# Mutations at the interface of a nanobody designed against PrgE

Target, the type III secretion system protein PrgE from Vagococcus (possibly a single domain): MQYTRPTGVRKSISKEFEVGNHQAMIKKVTRLPGDKKKKKDTFMIHLEGVHGESILSFLTFDTPFTNENLQYLLASIEDNGVAIPDMSFRYNRETYEFLYGKNVFINVAEGKYKGKKQNQVTGFITLKEYQQENF

Starting nanobody (VHH): EVQLVESGGGLVQAGGSLRLSCAASGFTFPIIYMDWYRQAPGKQRVVVASIDWDDSTKYSNSVKGRFTISRDNAKNTVYLQMNSLKPEDTAVYYCAAASPDENGLRLKYYWGQGTQVTVSS

Structure prediction before any mutation:
């Protein structure tokens, strides 16, 4: 084969979510246990978009934000047609097994790290919020 | 207080080896990625090696096959084994880590202060 330099920019095999509101599915939940000292238990939530986009989100436990973040996650799942079971939602097997495969709505915004620009999930959102242009 | 402290830099002859260490402390949330970056004089800081939460590794083409990133989770320490060093590997090497921010949703990056690696001909 003779080498010919490709022209144009190849699309990534893993598409990035654009800024804005999206439908997504929880493709996988990875357990990241804390250390009983400072590190908090965390679910790393793998999200897949309708066009094959990928992004990570997080659900940390035992913080001042945990309950609100969880309530909006569950509301998002409920708004996708799933009855929310009467169970204790916490860092356990039953919770991550429930979350797996669920459809959700998310907001994606531009995030910044020092010297780098990266889109990130800002939250799980309700159907009403999803229908707004600028959540 | 989150800290990343690099060590192990120095002066080495071309073809030699160095092992860099980066000790992490003070994190409230799990570390998702740990990276080594380098910045040569007059150049932008670029990533050379990455290791994620499941020990998957990635390398820049310029160091693939010569550098190895690894970690010891019990010590919260990441390593960069640098073999077959070349003068173009001369740079300040920075450790970086990504972890969820204070609300637990977004990633925040933390940087060490860097360690100098000089490879002489």

The site on PrgE consists of strands bearing L32, M44, F58, Q120 and T122, helical residues F65 and N69, and loops bearing K38 to K40 and Y113's neighbours K114 and G115. In the starting model, nanobody CDR1 reaches from target K40 to F58, CDR2 covers T30, L32 and M44, and CDR3 meets F58, F65, N69, Y113, Q120 and T122. Numbering is sequential along each chain, with no antibody scheme applied.

All structures here are predictions, and each outcome is computed from them rather than measured. Each design is compared with the parent sequence, meaning the best one up to that point.

## 1. F27M and I31E

The CDR1 pair F27M and I31E is predicted to be deleterious. In the parent sequence, F27 only grazes target K38 and K39, and I31 has no consistent partner. The mutant cannot be placed reliably on PrgE, so its contacts offer no explanation and neither mutation can be singled out.

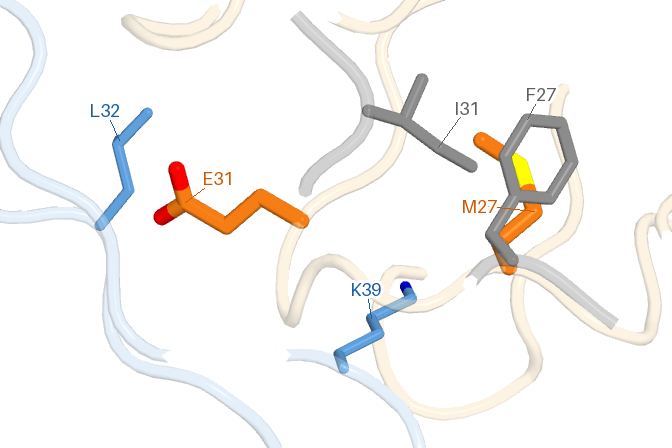
F27M and I31E overlaid on the parent pose near target L32 and K39, with old side chains in gray, new ones in orange and target residues in blue. The close-ups each come from a single predicted structure, whose polar contacts are dashed; the text follows the consensus of the predictions, so the two can differ.

## 2. L105N

The prediction for L105N, in CDR3, is neutral, and the parent sequence is retained. Leucine rests against target N69, whereas asparagine lies against T122 and hydrogen-bonds to its backbone. Nanobody Y33 also gains contact with target Y113. The new interactions appear to balance the lost one.

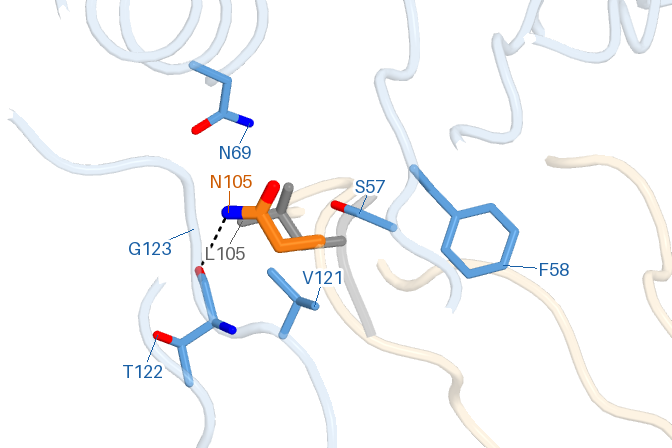
L105N among target S57, F58, N69 and T122.

## 3. I31P

I31P is predicted to be deleterious. Although I31 makes no persistent contact with PrgE, the proline design has no well-defined binding mode. Proline restricts the backbone and removes an amide hydrogen, so placing one directly after nanobody P30 may distort CDR1.

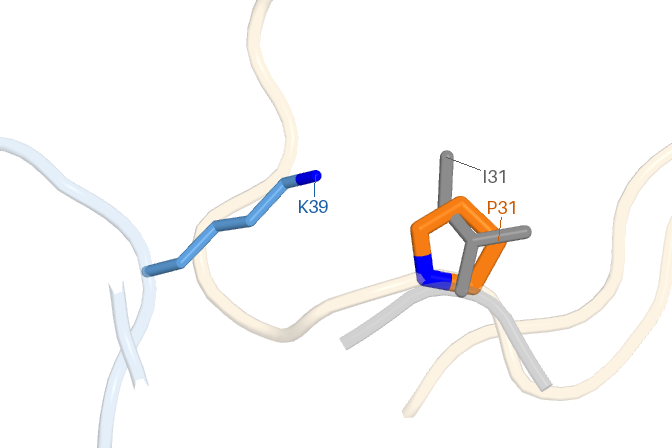
I31P superimposed on the parent pose beside target K39.

## 4. I32K and G104T

Combining I32K in CDR1 with G104T in CDR3 is predicted to be deleterious. I32 originally sits against target M44 and F58, while G104 skims F58, L59 and T60. The mutant's placement is uncertain. A charge on a hydrophobic patch, added bulk at the glycine, or both could be responsible.

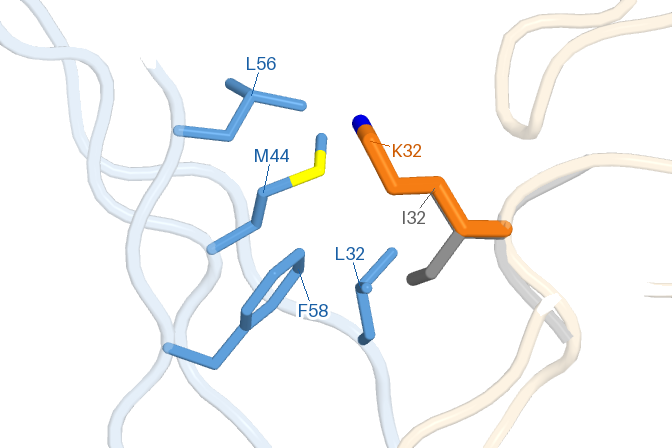
I32K laid onto the parent pose, with target L32, M44, L56 and F58.

## 5. I32L

A deleterious effect is predicted for I32L. The parent's isoleucine contacts target M44 and F58, but leucine yields no reliable complex. Because the two are isomers of similar hydrophobicity, shape probably matters here: isoleucine branches at the β-carbon, leucine one carbon further out.

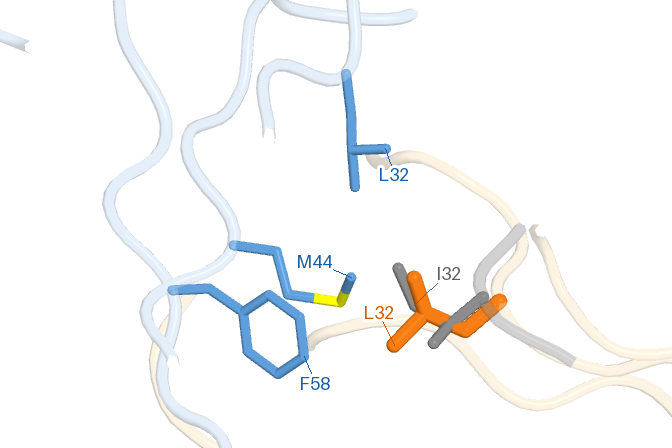
I32L with target L32, M44 and F58.

## 6. Y109M

Y109M, in CDR3, is predicted to be neutral and is not carried forward. Methionine leans on target Y113 as tyrosine did, suggesting that this contact does not require an aromatic ring.

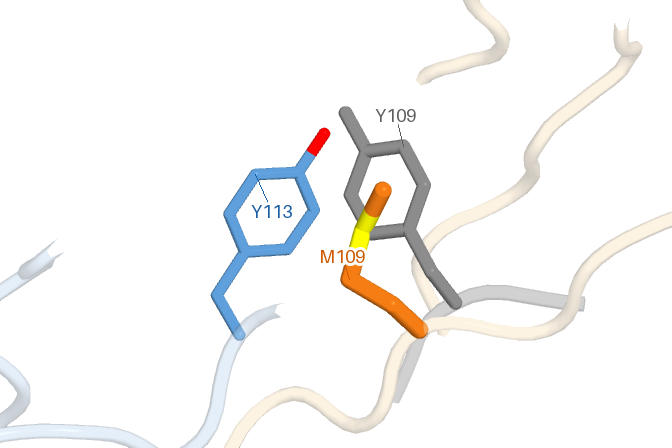
Y109M beside target Y113.

## 7. G104H and Y109I

Together, G104H and Y109I are predicted to be deleterious. The parent has G104 close to target F58, L59 and T60, and Y109 against target Y113. No dependable geometry emerges for the mutant. Histidine may crowd the surface, or isoleucine may fail to reach Y113, but this design cannot separate the two.

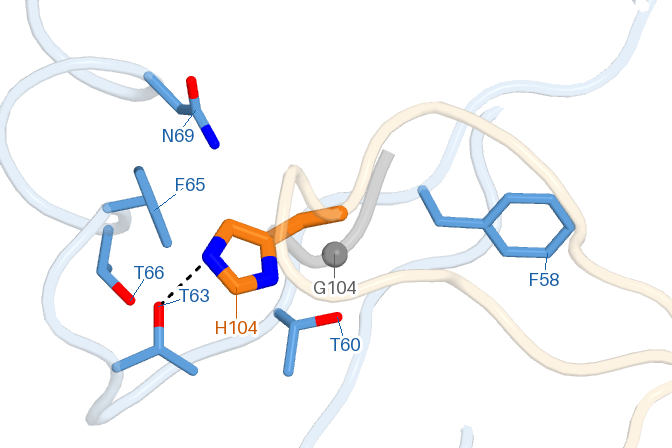
G104H with target F58, T60, F65 and N69.

## 8. G104V

On its own, G104V is predicted to be deleterious. Glycine's light contact with target F58 to T60 gives way to a complex that cannot be modelled with confidence. The threonine and histidine designs fare similarly, though each has a second mutation. Position 104 may lack room for a side chain, or need a backbone conformation that favors glycine.

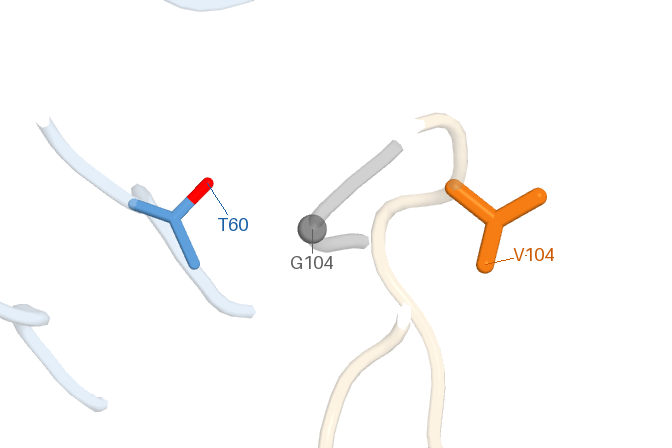
G104V overlaid on the parent pose next to target T60.

## 9. F27Y and W53M

The design carrying F27Y in CDR1 and W53M in CDR2 is predicted to be deleterious. F27 lies at the edge of the interface by target K38 and K39, whereas W53 spans T30, L32 and M44. The mutant's orientation is unresolved. Loss of the broad indole ring is a plausible cause, although F27Y may contribute.

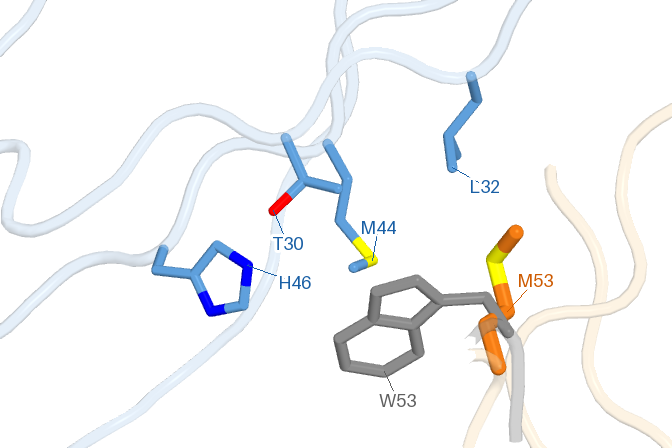
W53M with target T30, L32, M44 and H46.

## 10. N103K

N103K, in CDR3, is predicted to be beneficial, and this design becomes the parent sequence. Lysine preserves the contact with target F65, and its backbone adds a hydrogen bond to N69. Elsewhere, nanobody R106 gains a hydrogen bond to the backbone of target E110, while nanobody T28 stops packing against target K40. No salt bridge appears, so the benefit may come from how the loop settles.

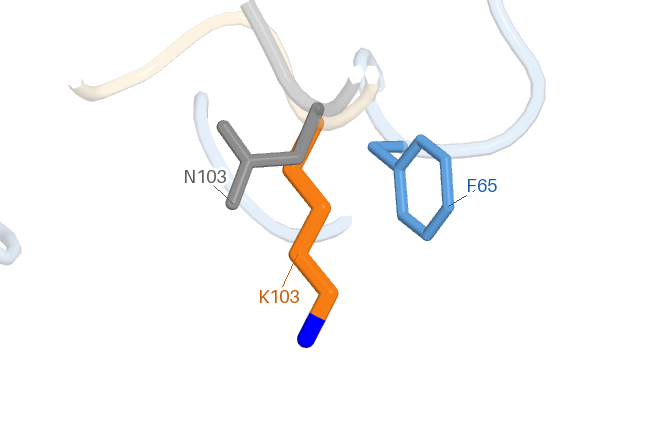
N103K beside target F65.

## 11. I32V and K103R

Adding I32V and K103R is predicted to be beneficial, and both enter the parent sequence. Valine retains isoleucine's contacts with target M44 and F58 and, unlike leucine, shares its β-branching. Arginine keeps the interactions with target F65 and N69 and forms a salt bridge with E68. That charge pair could explain the gain, but neither mutation is tested alone.

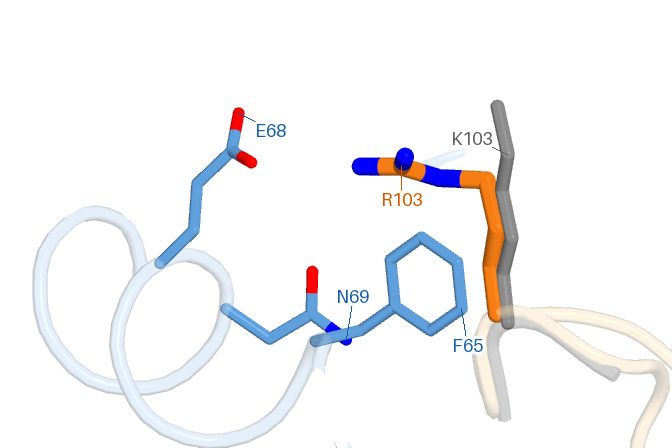
K103R with target F65, E68 and N69.

## 12. S50Y and Y109I

S50Y in CDR2, paired with Y109I, is predicted to be strongly deleterious. Position 50 goes from brushing target K114 to packing against it, and nanobody Y33 gains both packing with K114 and a hydrogen bond to its backbone. I109, however, loses target Y113 and finds no replacement. That loss may outweigh the gains, or the bulky Y50 may carry a cost that the contacts do not reveal.

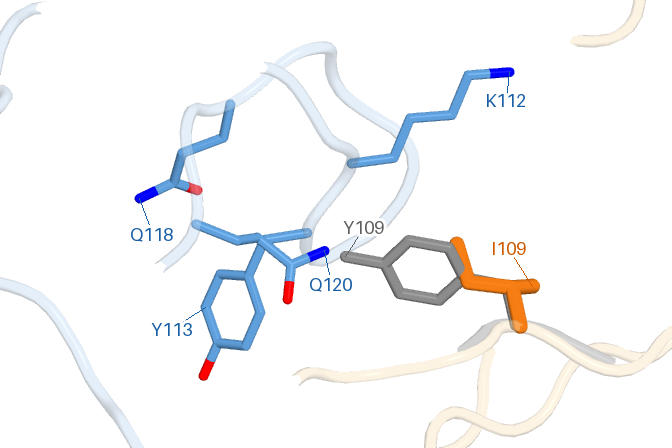
Y109I with target K112, Y113, Q118 and Q120.

## 13. F29L

A strongly deleterious effect is predicted for F29L in CDR1. Phenylalanine contacts target K40, T60 and T63, while leucine reaches only K40 and T60. The size of the penalty suggests that the longer, flat ring fills this part of the site in a way leucine cannot.

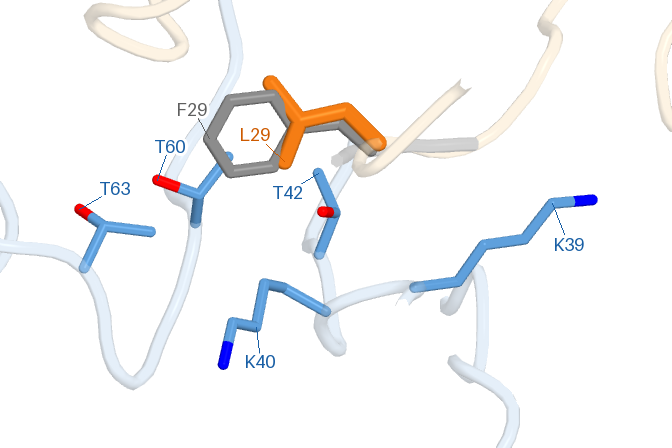
F29L among target K40, T42, T60 and T63.

## 14. P30E and R106S

P30E in CDR1 and R106S in CDR3 are jointly predicted to be neutral, leaving the parent sequence unchanged. Glutamate keeps proline's contact with target L32 and exchanges T42 for packing and a salt bridge with K39. Serine touches target Q120, giving up arginine's contact with T122 and its hydrogen bond to the E110 backbone.

Elsewhere, nanobody T28 again rests on target K40, and the L105 backbone bonds to target S57 and F58, but framework N76 loses its hydrogen bond to target K39. Gains and losses seem to cancel.

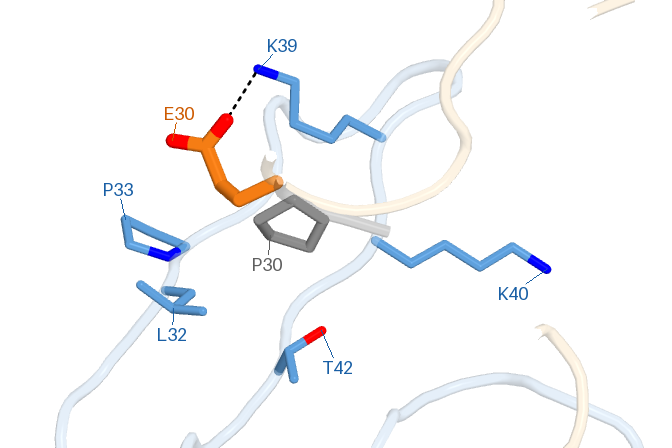
P30E with target L32, K39, K40 and T42.

## 15. L105I and Y109E

The CDR3 mutations L105I and Y109E are predicted to be beneficial together, and both are kept. Position 105, which touches target N69 and T122 in the parent, retains only T122. Glutamate at 109 trades packing on target Y113 for hydrogen bonds to the backbone of K114 and G115, whose amide groups suit a carboxylate.

Target K114 also gains a salt bridge with nanobody D52, while nanobody Y33 packs against it and bonds to its backbone. Closer engagement of this loop probably contributes, although the two mutations are not separated.

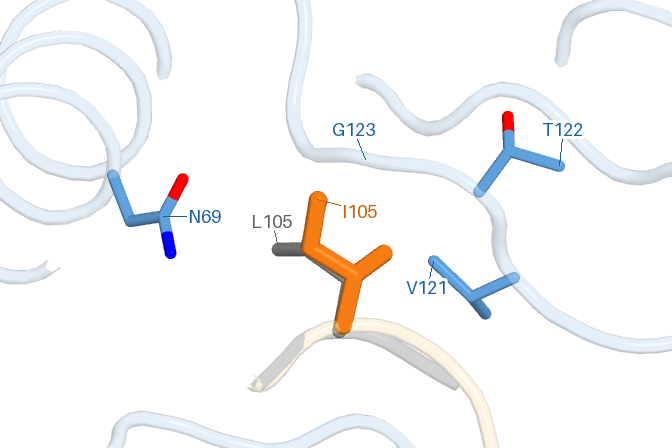
L105I with target N69, V121, T122 and G123.

## The best design and what the predictions favor

Design 15 ranks highest, with a confidently modelled interface and far better predicted binding than the starting nanobody. It carries I32V, N103R, L105I and Y109E.

Final sequence: EVQLVESGGGLVQAGGSLRLSCAASGFTFPIVYMDWYRQAPGKQRVVVASIDWDDSTKYSNSVKGRFTISRDNAKNTVYLQMNSLKPEDTAVYYCAAASPDERGIRLKEYWGQGTQVTVSS

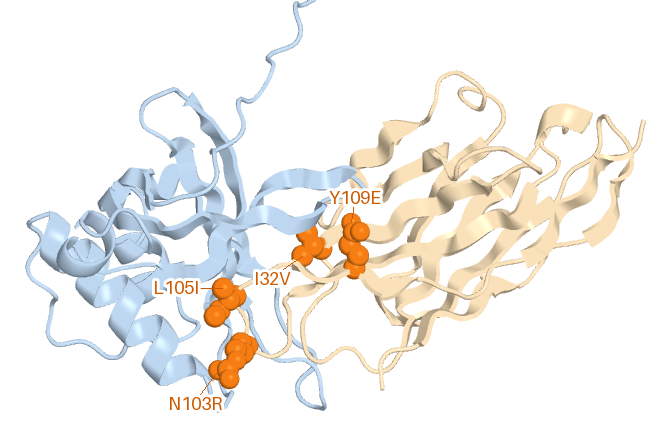
The final complex, with PrgE in pale blue, the nanobody in pale orange and side chains that differ from the start as orange spheres.

The predictions favor hydrophobic cover for the target's strands. Nanobody V32, P100 and L107 gather around target F58, while nanobody P30 and W53 share target L32, with W53 extending to M44 and H46. Position 29 prefers phenylalanine against target K40, T60 and T63, and position 32 appears to suit a β-branched hydrophobic residue.

Around this core, the favored designs place a long basic side chain at nanobody 103 beside target F65. The salt bridge to E68 is absent from the final model, so it may be dispensable. The target's K114–G115 loop takes polar and acidic partners, supplied by nanobody Y33, Y37, S50, D52 and E109. Position 105 is comparatively tolerant, and 109 accommodates either packing on target Y113 or hydrogen bonding to the adjacent loop.

The predictions argue against leucine at nanobody 29 or 32, proline at 31 and replacing G104. With less certainty, because these occur only in pairs, they also disfavor charges at 31 or 32, tyrosine at 50, isoleucine at 109 and replacing F27 or W53.